# Shaping a nanobody against a DUF5615 protein

The starting design is a 115-residue nanobody that sits against a DUF5615 domain-containing protein from Halobacteria, using all three binding loops (CDRs). All structures and binding effects described here are computed predictions, not measurements.

Target: MSTGLYCDESIWTPVADGLRRRGWTVHTAREEETLGDPDREQLRYAIENDWTPLMFDDDFLSLVEGDGLDHYGAIYVRQSGRKIGDVVKAVDSHLQDRADDDTSIHYL

Starting binder: QLQLVESGGGLVQAGGSMRLSCAASRNISKYAMGWHRQAPGKQRELVAKIRRGRPTYADSVKGRFTISRDNTKNTVYLQMNSLKVEDTAVYYCAAQRGLKPEIYWGQGTQVTVSS

Modelled complex:
């Protein structure tokens, strides 16, 4: 059974690659062939695979926050006005500190 | 490095109960924790795990085994009830840091269920 982050199409490829270089397991919508699927279906797919969504998309965030859909934690990260390396460092720093039973939404 | 040491195994009659413990060398709050087992001549199989605060079980043990953890004692438990001869195996504690592929294993403890 595989663990990992699930990155929707809003996440820049260099961010996903940077996280992989730091040892994190990352799955992307492109690799999973979920590109173009409704946001709710992508979220369900990630949850069913026991992956943690990493998102930059407010619509995706709204589904996690306000929909009552069960999830095991999610990460929202702002990318606007940031360098790729700074986004990677922010996510990495959070993951380094993340407790296994942390099922809340984190805003980075 | 995280080290894991299992205890509590031994001989038990079918229908009996046994509790395994797994002591960790450091804080386990960032780790998913689990139990696997390997019977003679068979592959190691997942028995139970706690991940993201949620326990899950192999079908063969569901309703009979209970996994729990106490992060303040850096310890994970497996309560085994209604034991069957087919539960005979070496039981291994496992830990995996969330979102990383590396798995840490204990040395194992023998559980033998006699009829």
């Amino acid at each position: 059974m595989s663990t990992g982050l699930y990155c929707d199409e809003s996440i820049w490829t260099p961010v996903a690659d940077g996280l992989r270089r730091r040892g994190w397991t990352v799955h992307t919508a492109r690799e999973e062939e979920t590109l173009g699927d409704p946001d709710r279906e992508q979220l369900r797919y990630a949850i069913e695979n026991d992956w943690t969504p990493l998102m930059f998309d407010d619509d995706f965030l709204s589904l996690v926050e306000g929909d009552g859909l069960d999830h095991y934690g999610a990460i929202y990260v702002r990318q606007s006005g940031r360098k790729i390396g700074d986004v990677v460092k922010a996510v990495d720093s959070h993951l380094q500190d993340r407790a296994d039973d942390d099922t809340s939404i984190h805003y980075l | 490095q995280l080290q894991l040491v299992e205890s509590g195994g031994g001989l038990v009659q079918a229908g009996g109960s046994m509790r395994l413990s797994c002591a960790a060398s450091r804080n386990i709050s960032k780790y998913a924790m689990g139990w696997h087992r390997q019977a003679p001549g068979k592959q190691r199989e997942l028995v139970a795990k706690i991940r993201r605060g949620r326990p899950t079980y192999a079908d063969s043990v569901k309703g009979r085994f209970t996994i729990s953890r106490d992060n303040t004692k850096n310890t994970v438990y497996l309560q085994m009830n209604s034991l069957k001869v087919e539960d005979t195996a070496v039981y291994y504690c496992a830990a995996q840091r969330g979102l990383k592929p590396e798995i840490y294993w204990g040395q194992g403890t023998q559980v033998t269920v006699s009829s």

Numbering is sequential along each chain, not an antibody scheme. In CDR1, Ser29 and Lys30 meet target Gln96, Asp97 and Asp100. In CDR2, Arg51, Arg52 and Arg54 gather around target Asp50 and Tyr72, while framework Arg69 forms a salt bridge with target Asp100. In CDR3, Leu99 rests on a hydrophobic patch formed by target Gly4, Leu5, Trp24 and Leu95.

Each variant mutates the best design so far, and only improvements carry forward.

## Leucine in place of Arg97, phenylalanine in place of Leu99

Computed against the start, this pair is about flat for binding. Phe99 extends leucine's packing to target Thr52 and Arg98, while Leu97 loses arginine's hydrogen bond to the backbone of target Gln96. A gain and a loss may be cancelling.

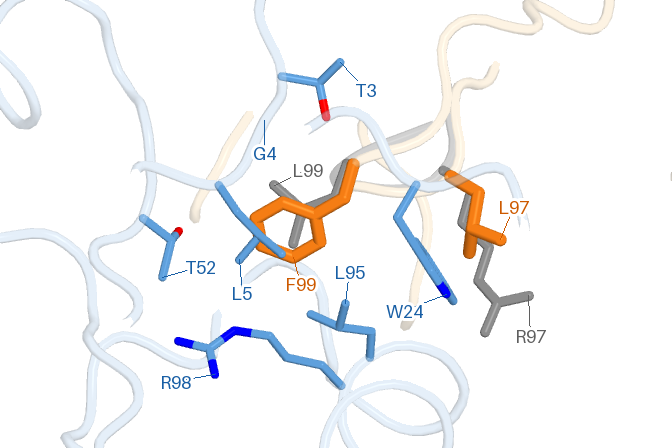
Leu97 and Phe99 near target Trp24 and Leu95, with old side chains gray, new ones orange and target residues blue. These views use one predicted model apiece and draw its polar contacts as dashes; the text counts only contacts that most of the models share.

## Leucine in place of Arg52

With Leu52, the binder is predicted to underperform the start. Arginine makes a salt bridge with target Asp50 and a hydrogen bond to target Thr52. Leucine's side chain can do neither, and no reliable pose emerges.

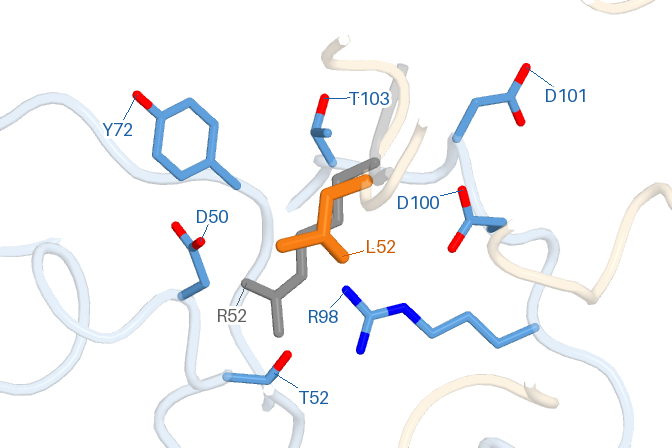
Leucine in place of Arg52, with target Asp50, Thr52 and Tyr72.

## Tyrosine in place of Arg51

As for Tyr51, this binder is expected to hold the target more loosely. Arginine hydrogen-bonds to target Thr3 and pairs with target Asp50. The variant's placement is uncertain, but a rigid ring may fit poorly here.

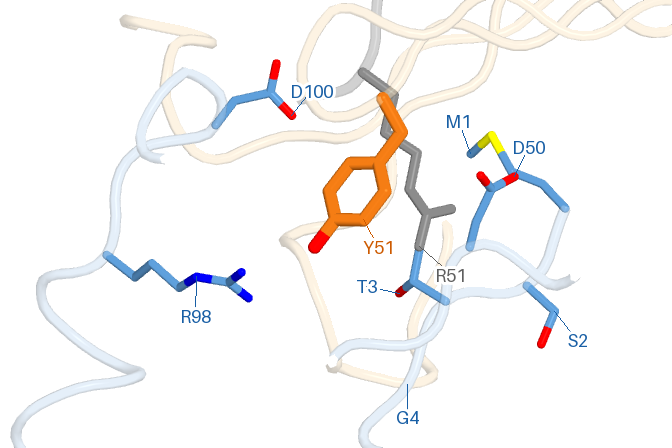
Tyrosine in place of Arg51, with target Thr3 and Asp50.

## Glycine in place of Tyr31

In the predictions, Gly31 appears to compromise binding. Tyrosine only grazes target Asp100, and the variant has no dependable pose, so contacts do not explain the loss. The ring may support the shape of CDR1.

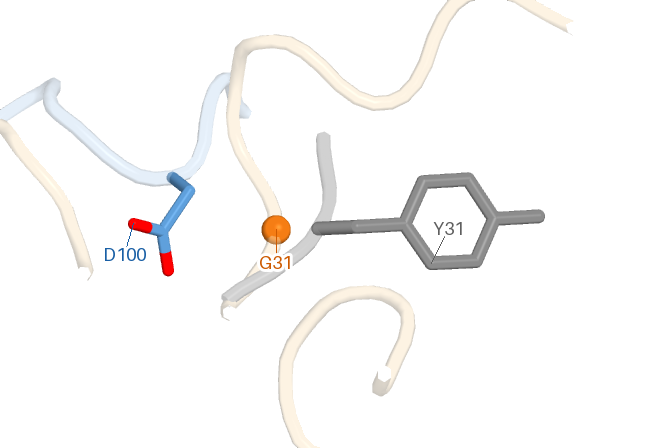
Glycine in place of Tyr31, overlaid on the earlier pose beside target Asp100.

## Arginine in place of Ala32, tyrosine in place of Lys100

Modelled with the target, this variant seems a weaker binder. Ala32 brushes target Asp100 and Lys100 lies against target Trp24, but their replacements cannot be placed reliably. Added bulk at either position could be responsible.

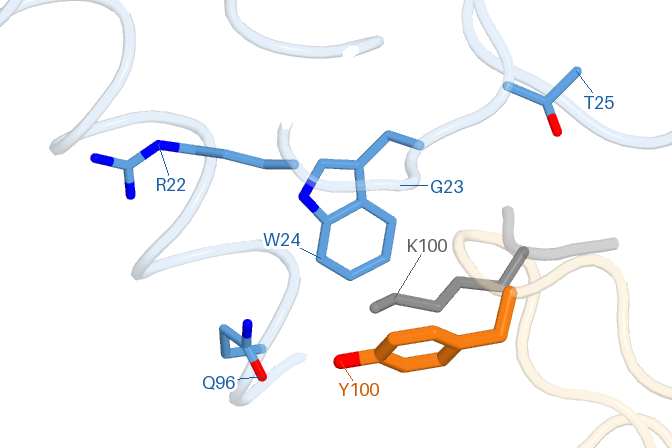
Tyrosine in place of Lys100, overlaid on the earlier pose near target Trp24.

## Tyrosine in place of Lys49, glutamine in place of Arg51

Predicted target engagement improves with this pair, and both mutations carry forward. Where lysine hardly reaches target Met1, Tyr49 packs against it and hydrogen-bonds to target Asp50. Gln51 trades arginine's contacts for a hydrogen bond to the backbone of target Ser2. Nearby, binder Arg52 loses its bond to target Thr52 and lies close to target Arg98. This comparison cannot divide the credit between the mutations.

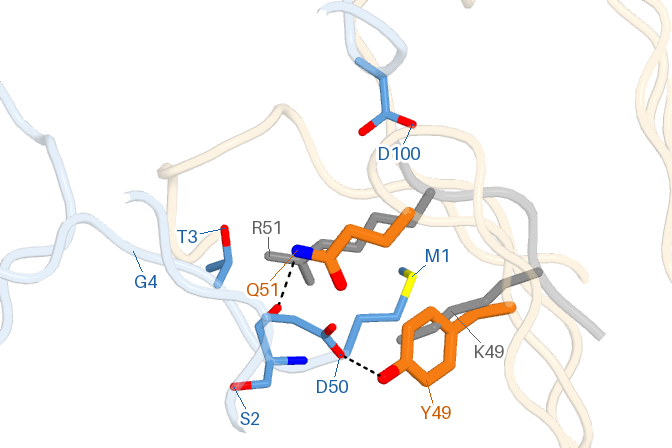
Binder mutations Tyr49 and Gln51, with target Met1, Ser2 and Asp50.

## Threonine in place of Leu99

Computed against the best design so far, Thr99 is strongly negative for binding. Leucine covers the patch around target Trp24 and Leu95, whereas the variant finds no convincing pose. Threonine is probably too short and polar for this surface.

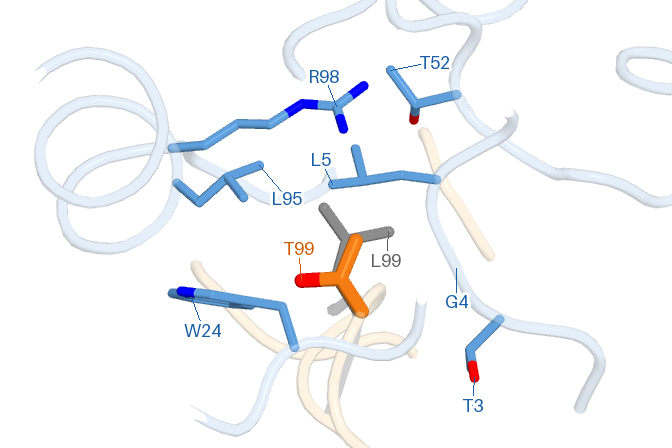
Threonine in place of Leu99, with target Leu5, Trp24 and Leu95.

## Tyrosine in place of Arg52

With Tyr52, the binder is predicted to outperform the best design so far, and the mutation is kept. Tyrosine retains the packing against target Tyr72, adds packing against target Asp50 and hydrogen-bonds to that aspartate's backbone. It also removes a positive charge beside target Arg98. Since leucine is also neutral yet fares poorly in the starting design, the ring and hydroxyl probably matter. Elsewhere, binder Ala32 now touches target Met1, and the backbone of binder Gly53 bonds to target Asp100.

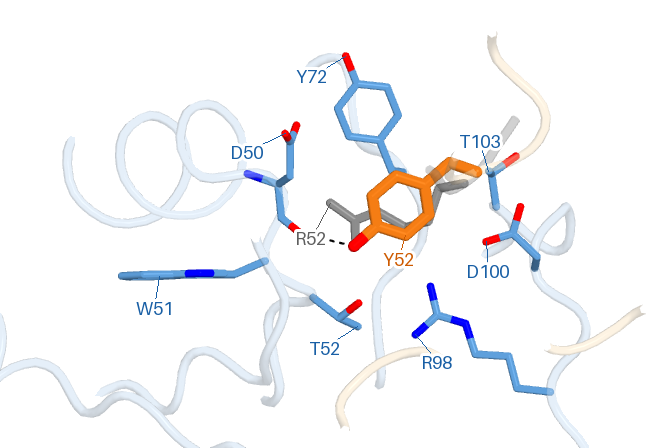
Tyrosine in place of Arg52, with target Asp50, Tyr72 and Arg98.

## Threonine in place of Ser29

As for Thr29, the expected binding is about unchanged, so serine stays. Threonine adds a contact with target Ala99 and keeps the hydrogen bond to target Asp100. That bond joins two backbones, which may explain why either side chain serves.

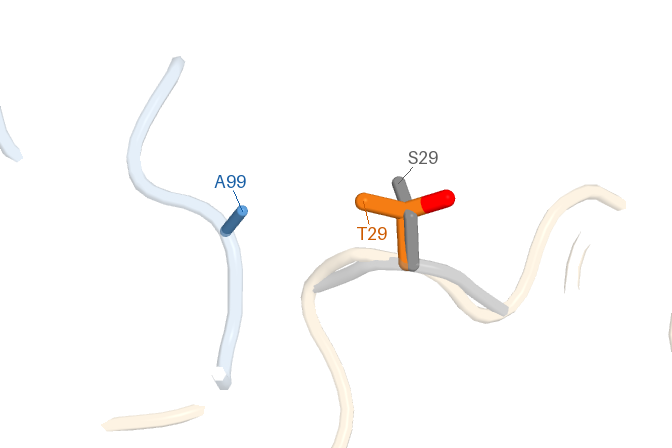
Threonine in place of Ser29, with target Ala99.

## Leucine in place of Arg97

In the modelling, Leu97 alone appears to weaken binding. Arginine's bond to the backbone of target Gln96 disappears, leucine finds no lasting contact, and binder Ala32 leaves target Met1. This supports the idea that Phe99 offsets a loss in the first variant.

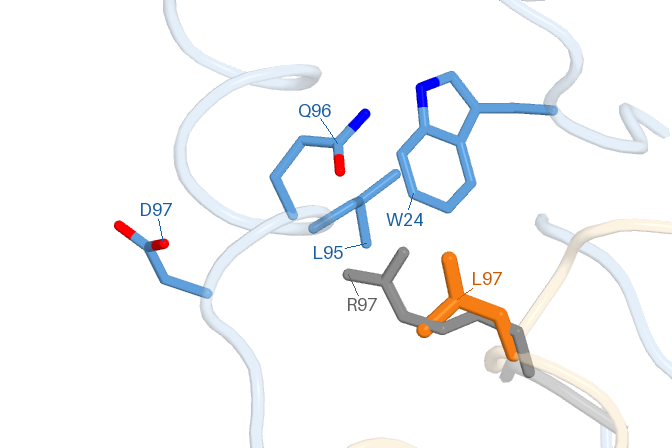
Leucine in place of Arg97, with target Trp24 and Gln96.

## Arginine in place of Lys30

The Arg30 variant, modelled in the complex, seems to bind less well. It keeps lysine's contacts with target Gln96 and Asp97 and even adds a salt bridge to the latter. The contacts do not explain this result: an extra salt bridge is no guarantee of improvement.

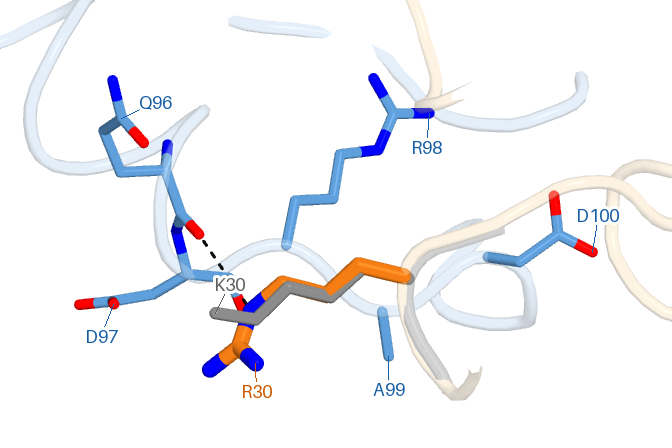
Arginine in place of Lys30, with target Gln96 and Asp97.

## Glutamate in place of Ser29, aspartate in place of Lys30

Predicted engagement is greatly reduced with this pair. The original residues contact target Asp100 and Asp97, respectively, and the variant has no trustworthy pose. Repulsion from this acidic stretch is a likely cause, though neither mutation is tested alone.

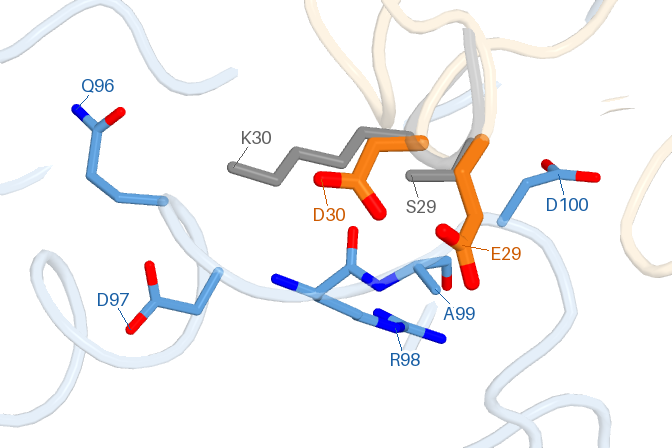
Binder mutations Glu29 and Asp30, overlaid on the earlier pose near target Asp97 and Asp100.

## Arginine in place of Tyr31

The computed effect of Arg31 on binding is strongly negative. Although tyrosine skims the acidic target Asp100, a positive charge here yields no settled pose. Together with the glycine result, this suggests a structural role for the ring.

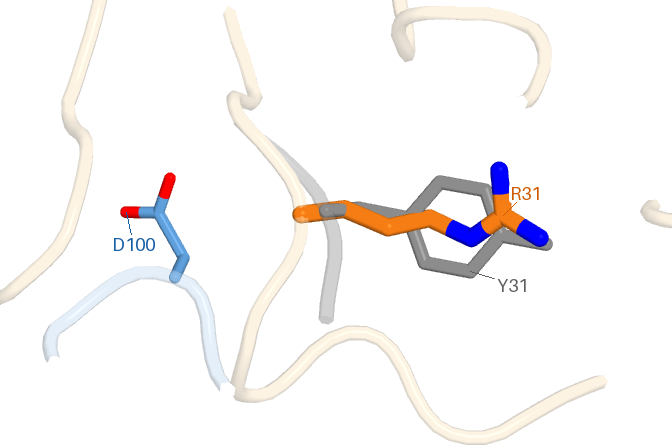
Arginine in place of Tyr31, overlaid on the earlier pose beside target Asp100.

## Lysine in place of Tyr49

With Lys49 restored, the binder is predicted to surpass the best design so far, and lysine carries forward. By this stage Tyr49 only packs against target Met1. Lysine keeps that contact and adds a salt bridge to target Asp50, while binder Gln96 also reaches target Met1.

With the arginines at binder positions 51 and 52 gone, the aspartate may be free for a new partner. The result also hints that Gln51 accounts for the earlier paired gain, though the surroundings differ.

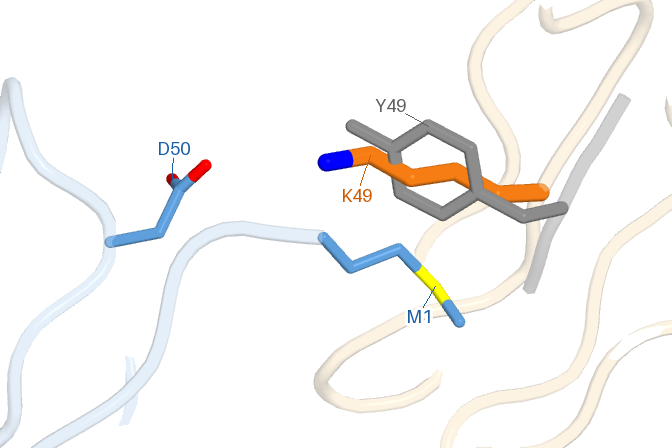
Lysine in place of Tyr49, with target Met1 and Asp50.

## Threonine in place of Gly53, arginine in place of Lys100

This pair is expected to make the binder hold the target far more loosely. Gly53 bonds through its backbone to target Asp100, while Lys100 lies along target Gly23 and Trp24 and bonds to the backbone of target Arg22. The variant cannot be positioned reliably. Threonine may strain the loop, or arginine may fit poorly, but the effects cannot be separated.

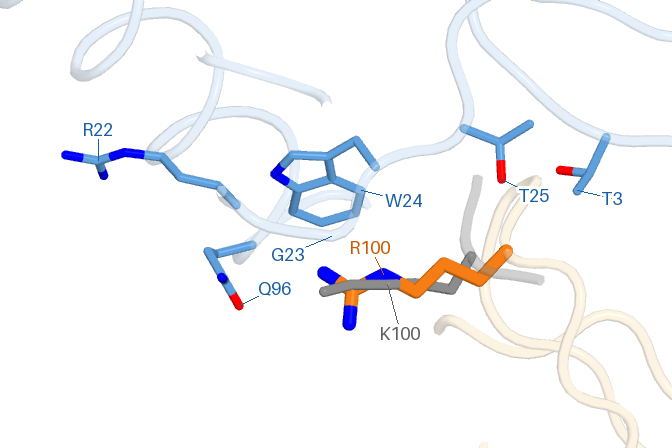
Arginine in place of Lys100, overlaid on the earlier pose near target Arg22 and Trp24.

## Phenylalanine in place of both Tyr31 and Leu99

In the predictions, this pair appears to boost binding, and both mutations are kept. Phe31 preserves the ring and its glancing contact with target Asp100. Phe99 retains the backbone bonds to target Thr3 and Thr25 and extends its packing to target Thr52 and Arg98. Binder Gln96 gains contact with target Thr3, while binder Ala32 loses target Met1. Fuller coverage of the hydrophobic patch plausibly helps, but neither mutation is isolated.

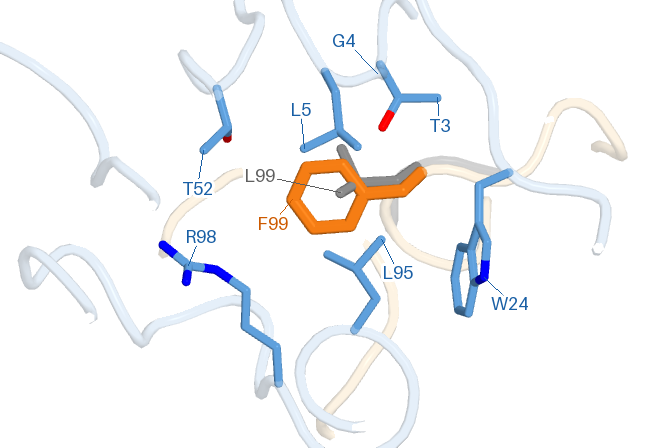
Phenylalanine in place of Leu99, with target Trp24, Thr52, Leu95 and Arg98.

## What this target wants from a binder

The best design overall carries Phe31, Gln51, Tyr52 and Phe99, and is predicted to bind far better than the start.

Final binder: QLQLVESGGGLVQAGGSMRLSCAASRNISKFAMGWHRQAPGKQRELVAKIQYGRPTYADSVKGRFTISRDNTKNTVYLQMNSLKVEDTAVYYCAAQRGFKPEIYWGQGTQVTVSS

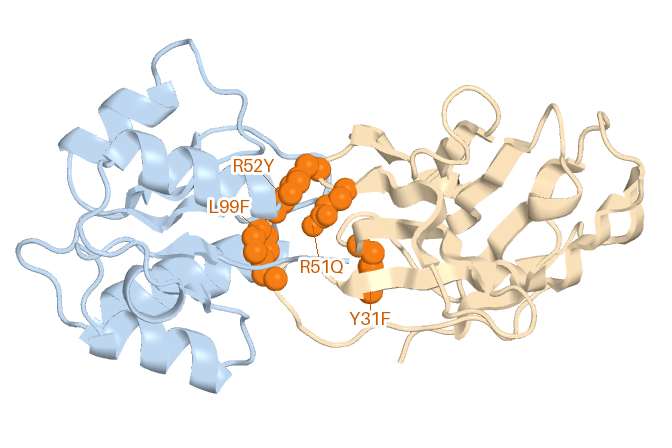
The final complex, with the target pale blue, the binder pale orange and side chains that differ from the start as orange spheres.

In CDR3, the predictions favor a large hydrophobic side chain at position 99, flanked by Arg97 and Lys100, which hydrogen-bond to the target's backbone. In CDR2, they favor Lys49 pairing with target Asp50, glutamine at 51, and Tyr52 against target Asp50 and Tyr72. In CDR1, they favor serine or threonine at 29, lysine at 30 and an aromatic ring at 31.

They disfavor a small polar residue at binder position 99, leucine at 52 or 97, tyrosine at 51, arginine at 30 and loss of the ring at 31. Judged only as pairs, acidic residues at 29 and 30, Arg32 with Tyr100, and Thr53 with Arg100 are also best avoided.